Designing a minibinder against the acetyltransferase NatA

A shallow stretch of helical protein surface can ask for two kinds of chemistry at once. At this site on the N-terminal acetyltransferase NatA, aromatic and aliphatic side chains lie beside charged ones, so a binder has to cover the nonpolar surface while accommodating its polar neighbours.

Target sequence: MNIRNARPEDLMNMQHCNLLCLPENYQMKYYFYHGLSWPQLSYIAEDENGKIVGYVLAKMEEDPDDVPHGHITSLAVKRSHRRLGLAQKLMDQASRAMIENFNAKYVSLHVRKSNRAALHLYSNTLNFQISEVEPKYYADGEDAYAMKRDLTQMADEVRVQPGQGSNSSSRGDSVIGKGVYFRAVRQSEAVATRGKTETECQLLWL

Starting binder, 68 residues: QRERRRDAFYRRVMRYFEVMLKYAKNDSQKRLVLELMASFERNPGSSPEEILEFLLDRLDGVLNFLFQ

This is the structural model for those sequences.
Amino acid sequence: MNIRNARPEDLMNMQHCNLLCLPENYQMKYYFYHGLSWPQLSYIAEDENGKIVGYVLAKMEEDPDDVPHGHITSLAVKRSHRRLGLAQKLMDQASRAMIENFNAKYVSLHVRKSNRAALHLYSNTLNFQISEVEPKYYADGEDAYAMKRDLTQMADEVRVQPGQGSNSSSRGDSVIGKGVYFRAVRQSEAVATRGKTETECQLLWL
Amino acid sequence: QRERRRDAFYRRVMRYFEVMLKYAKNDSQKRLVLELMASFERNPGSSPEEILEFLLDRLDGVLNFLFQ
């Protein structure tokens, strides 16, 4: 089992994984948007044969009136590979990258109110807290919880245990200027898919 | 510093075109990708933001065709 940074070649397989598992899917241009804008922030889990069994797709939010913060666009782990801590490992890798490359102070996500397994994971294992209820957030009209996780504790750990690309000048300085700020691709450009089954990747929909 | 970031972004975009060519399944798909590459090379934009907007506006049709 290997977790690594997503490469341009992986984006099709990430979309395929999402397409098999979830009622909504993004157009490939949205995956390209993430990879072009924040190449450091997305990760895959692969089995011994190199097949993707899970992924996290993440970005930085563009809000000049707020502190730097990231967003988890999508997280999925195949049912066959759950309860191995992969979701936690994927999320922690993305969060460390947000800190190291962009000085993120928190990370946010949205989750369906009905997704009890994901809510349990985010609240109890990953220390996310509900910040808001967003009505009719999803295409089928379901509400979302907006959730946030403070990253200041992990930031202290990153400074003590420097990661990839570390140097002393990168500690908390001018991280906002490291990334290129892009206009967000609208969520209406996501493509809903029909005929998905709930058997392979359903539990961790974002 | 600005030139270094723009050059790095340009190389990243070219890497994505290479991936698109690899997944093109026929001459029509290859032609569409090559036409997009040529258009990008003629006028790559003055900033990463302009480059990304150019690409996202034009990638929609090509990517949908490639990755149905």

The binder faced the target with helices 1 and 3. All structures and binding effects described here were computed, not measured. Each candidate carried one or more swaps and was compared with the parent, the best design up to that point.

1. R5N, in helix 1, left predicted binding about the same. The binder's arginine had made no lasting contact, whereas asparagine rested against V175 in a target loop. That extra contact brought no evident benefit, and the starting design remained the parent.

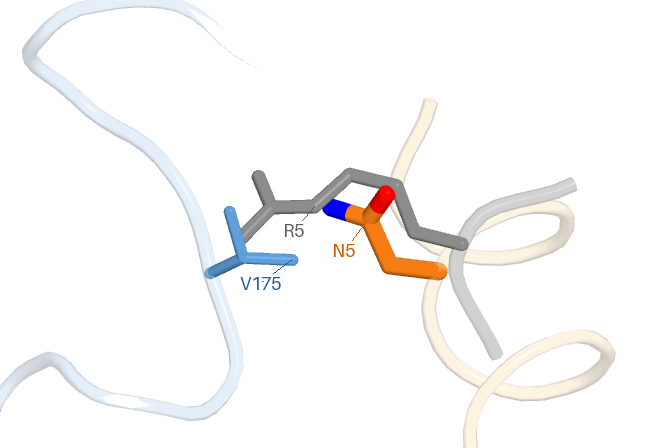
R5N near target V175, with the old binder overlaid on the new pose; the old side chain is gray, the new one orange and target residues blue. These views use one predicted model apiece and draw its polar contacts as dashes; the description keeps to bonds found in a majority of the models.

2. R12L and M20Q in helix 1, with E53W in helix 3, were predicted to bind much more weakly. No reliable pose emerged. In the parent, R12 hydrogen-bonded to the backbone of target L36 and lay against target P39, M20 touched target F32, and E53 had no steady partner. Leucine's side chain cannot donate that bond and glutamine is more polar than methionine, but the blame could not be divided.

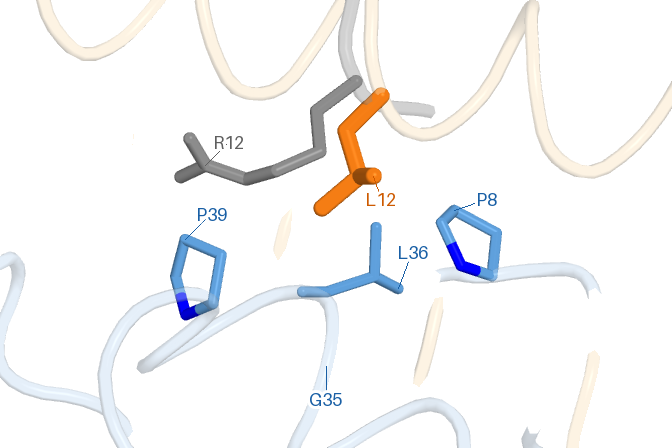
R12L overlaid on the parent's pose, with target P8, G35, L36 and P39.

3. V19A made the modelled interaction stronger. Alanine touched target P8 and E9 just as valine had, so the contacts alone did not explain the gain. A methyl group may fit this spot more easily, and alanine favors a helix more than β-branched valine does. This candidate became the parent.

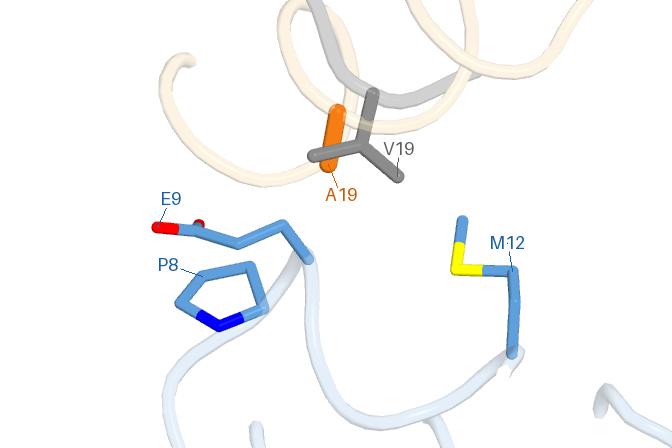
V19A beside target P8, E9 and M12.

4. A19Q, Y23T and L56F together were expected to reduce affinity sharply, and no dependable complex was obtained. The parent's A19 had met target P8 and E9, its Y23 target M12, and its L56, in helix 3, target K29 and Y33. Crowding at binder positions 19 or 56, or lost reach at 23, could each have contributed. None was kept.

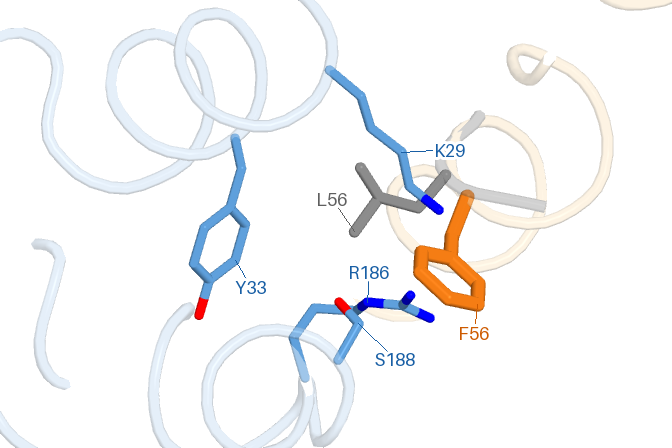
L56F overlaid on the parent's pose, with target K29, Y33, R186 and S188.

5. With Y16F, the modelled interaction got weaker. The ring still lay among target P8, L11, F32, G35 and L36, but without the hydroxyl it lost the hydrogen bond to the G35 backbone. The pose shifted, bringing binder F9 onto target I176 and binder L52 onto target V180. These additions apparently did not compensate in this parent, which kept its tyrosine.

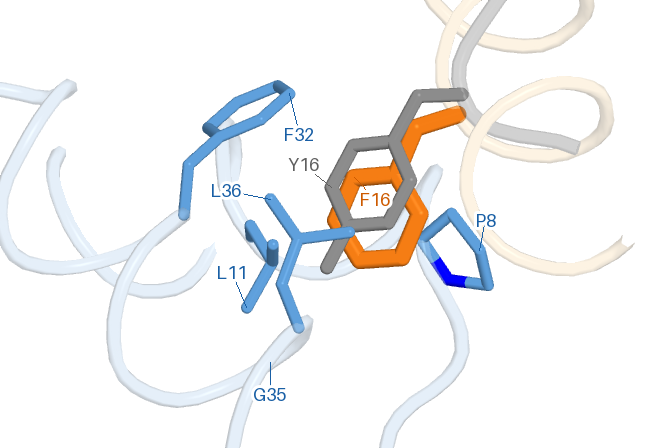
Y16F among target P8, L11, F32, G35 and L36.

6. M20I was predicted to bind more weakly and was set aside. Both side chains leaned on target F32, so no lost contact accounted for the result. Flexible methionine may settle against an aromatic ring better than isoleucine, which branches close to the backbone.

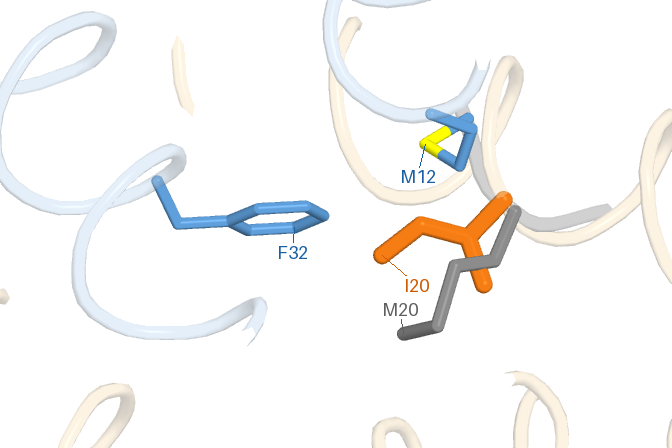
M20I with target M12 and F32.

7. D60E, in helix 3, made the modelled interaction much weaker. Aspartate had both packed against target K29 and formed a salt bridge with it, while the longer glutamate kept only the bridge. The lost packing may have mattered in this parent, though it seemed a small change for so large a drop. D60 stayed.

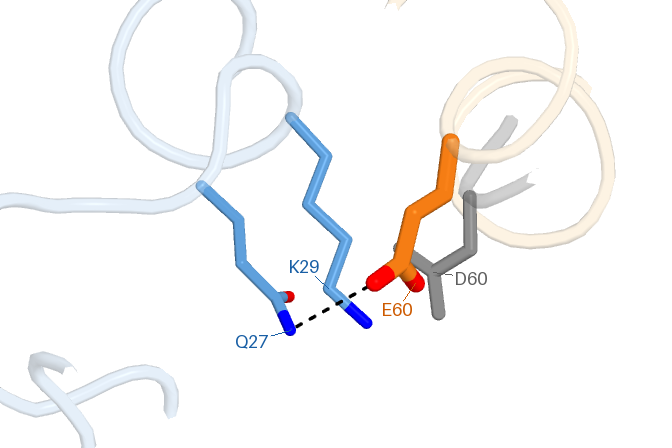
D60E with target Q27 and K29.

8. V13M, in helix 1, was expected to reduce affinity greatly. The parent's valine had only grazed target L36, and with methionine the complex could not be placed reliably. A longer side chain may have crowded the interface or disturbed the binder's own packing, so even a marginal contact need not mean spare room.

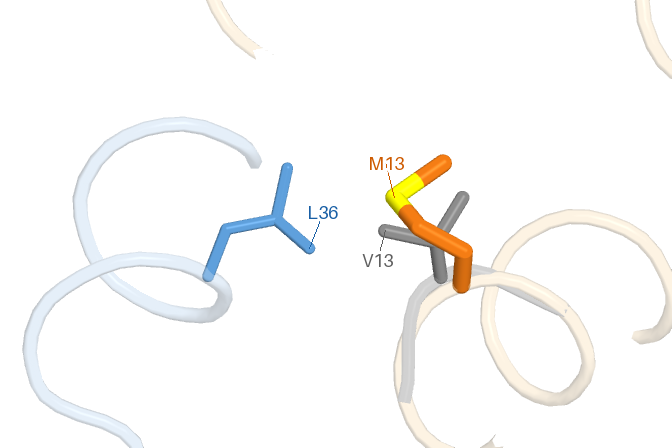
V13M overlaid on the parent's pose, with target L36.

9. L63N weakened the modelled interaction. Leucine in helix 3 had covered target M28, K29 and F32, whereas the polar asparagine found no lasting partner. As the pose moved, binder V13 reached target L36, binder M20 reached target M12, and binder Y23 hydrogen-bonded to target N13, but binder A19 left target P8. The lost nonpolar cover probably outweighed these gains, and leucine was retained.

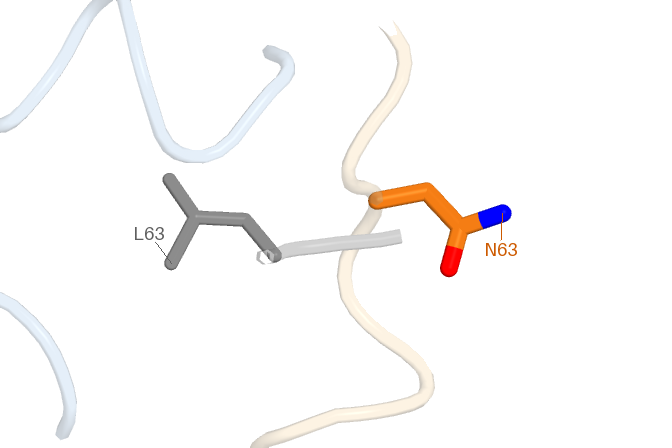
L63N, with the old binder overlaid on the new pose and no target residue near enough to draw.

10. L56M was predicted to bind far more tightly. Methionine kept leucine's packing against target K29 and Y33, although a backbone hydrogen bond to K29 disappeared. The contacts offered no clear explanation, but an unbranched nonpolar chain may conform better to the lysine stem and tyrosine ring. The new parent carried V19A and L56M.

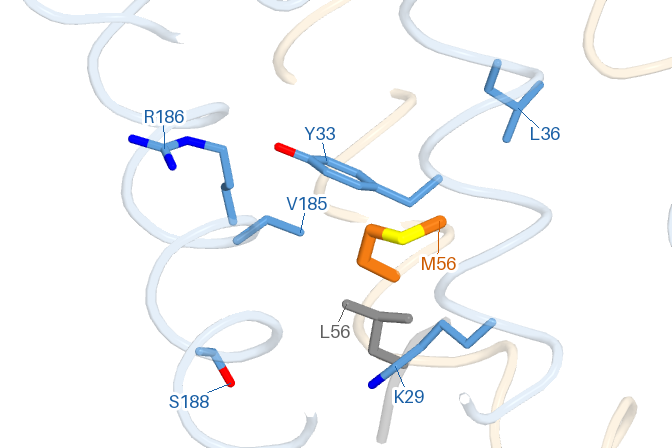
L56M with target K29, Y33, L36, V185, R186 and S188.

11. Combining F9Y, A19G and E53W was expected to reduce affinity severely, and gave no trustworthy pose. Binder F9 had rested on target L36 and binder A19 on target P8 and E9, while binder E53 had no regular contact. The swaps added a hydroxyl, removed a helix-favoring methyl and introduced a bulky ring. E53W had also been in candidate 2, but was never tested alone and could not be singled out.

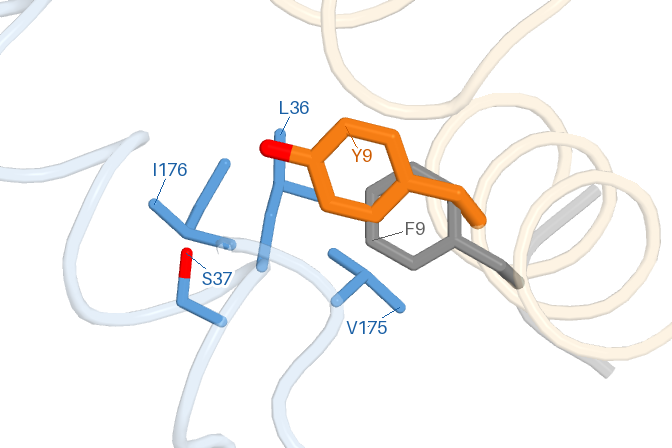
F9Y with target L36, S37, V175 and I176.

12. D60E, now on the parent containing M56, left expected affinity essentially unchanged. This time glutamate kept both the packing and the salt bridge with target K29. Elsewhere, binder R5 gained contact with target V175 and binder A19 lost target E9. The contrast with candidate 7 suggested that a swap's cost can depend on its surroundings. The parent kept D60.

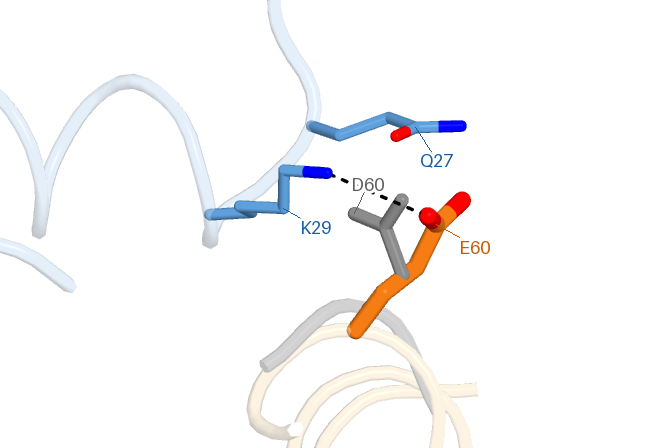
D60E beside target Q27 and K29.

13. E49A, in helix 3, made no appreciable difference to the modelled interaction. Glutamate had only brushed target K178, and with alanine the binder's backbone hydrogen-bonded to that of target V175. As in candidate 1, a new contact with this loop brought no clear gain, and the swap was not adopted.

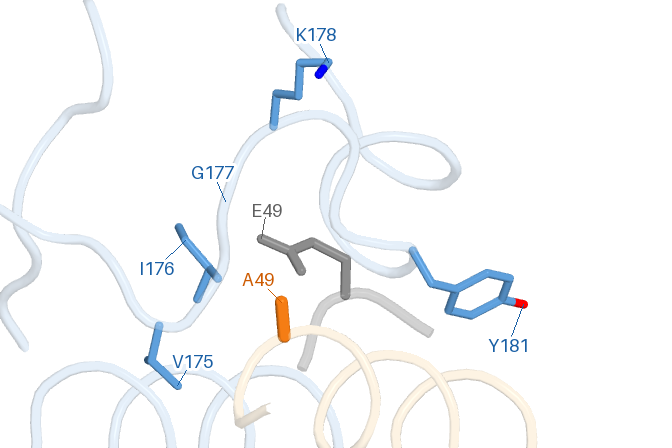
E49A with target V175, I176, G177, K178 and Y181.

14. R12E was predicted to bind far more weakly. Arginine had hydrogen-bonded to the backbone of target L36 and packed on target L36 and P39, while glutamate merely skimmed target P8. Binder E49 picked up target V180, but binder L52 lost target Y33. A carboxylate cannot donate to a backbone carbonyl, so the result suggested a need for arginine's donor groups and reach, consistent with candidate 2.

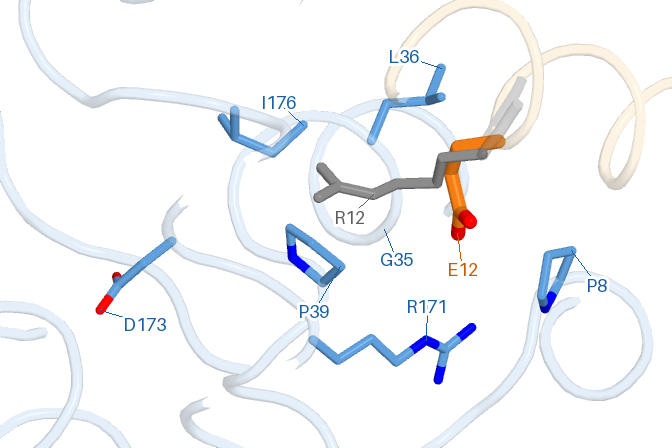
R12E with target P8, G35, L36, P39, R171, D173 and I176.

15. Y16F, E53D and F67A together were expected to enhance affinity. Phenylalanine kept the ring contacts with target P8, L11, F32, G35 and L36, again without the G35 hydrogen bond. Neither acid at binder position 53 engaged the target steadily, and alanine gave up the packing of binder F67 on target M12 and M28. These losses did not explain an improvement, and Y16F alone had been unfavorable in an earlier parent. No single swap could be credited, and all three passed into the new parent.

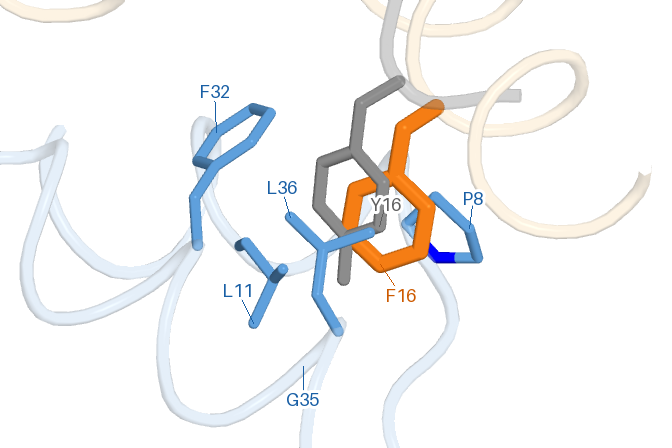
Y16F with target P8, L11, F32, G35 and L36.

16. M56E made the modelled interaction far weaker, leaving no credible pose. Methionine had lain against target K29 and Y33. Although glutamate might seem a natural partner for lysine, this position probably needed to cover nonpolar surface, where burying a charge is costly. M56 was kept.

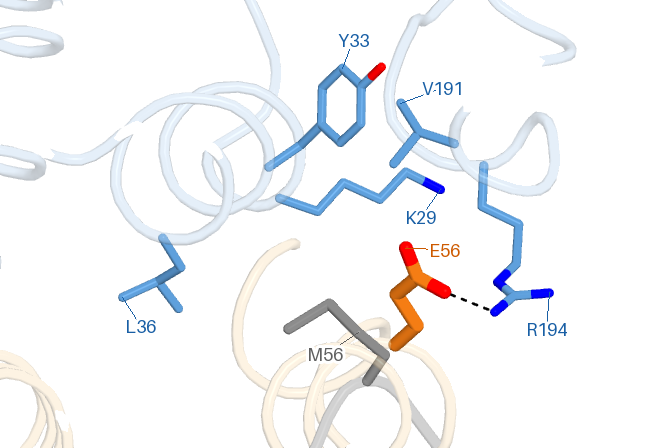
M56E with target K29, Y33, L36, V191 and R194.

17. L63K was expected to reduce affinity drastically, and the binder no longer had a well-defined placement. Lysine put a positive charge where leucine had packed on target M28, F32 and the likewise positive K29. Together with L63N, this pointed to a need for a nonpolar side chain. The parent stood.

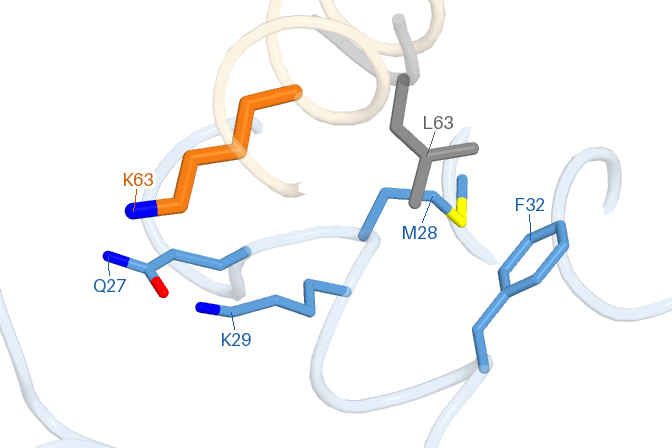
L63K overlaid on the parent's pose, with target Q27, M28, K29 and F32.

The best design was candidate 15, carrying Y16F, V19A, E53D, L56M and F67A. It had a confidently modelled interface and was predicted to bind far more tightly than the starting design.

Final sequence: QRERRRDAFYRRVMRFFEAMLKYAKNDSQKRLVLELMASFERNPGSSPEEILDFLMDRLDGVLNFLAQ

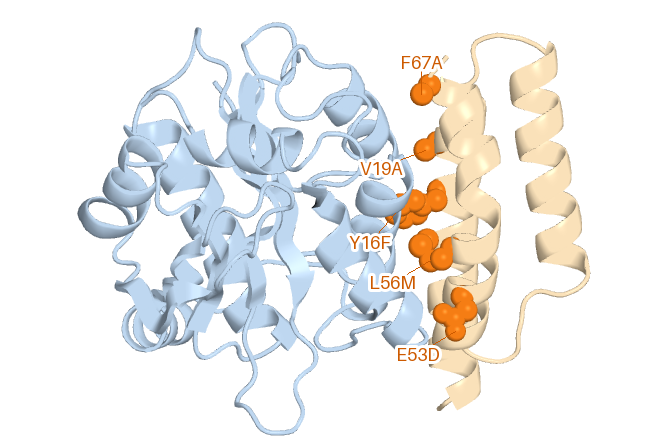
The whole final complex, with the target pale blue, the binder pale orange and side chains that differ from the start as orange spheres.

On helix 1, the predictions favored an aromatic ring at binder position 16 among target P8, L11, F32, G35 and L36, with the value of its hydroxyl apparently depending on context. They also favored arginine at 12 for the target L36 backbone, small alanine at 19 against target P8 and E9, and methionine at 20 against target F32. Binder F9, Y23 and L52 supplied further packing, though none was varied alone.

On helix 3, the predictions favored nonpolar cover for the target patch formed by M28, K29, F32 and Y33: methionine at binder position 56 and leucine at 63. An acid at 60 paired with target K29, and aspartate was the more dependable choice. The changes to avoid were an acid at binder positions 12 or 56, a polar or charged group at 63, methionine's extra length at 13 and isoleucine's branching at 20. Added contacts with target V175 offered no clear predicted advantage.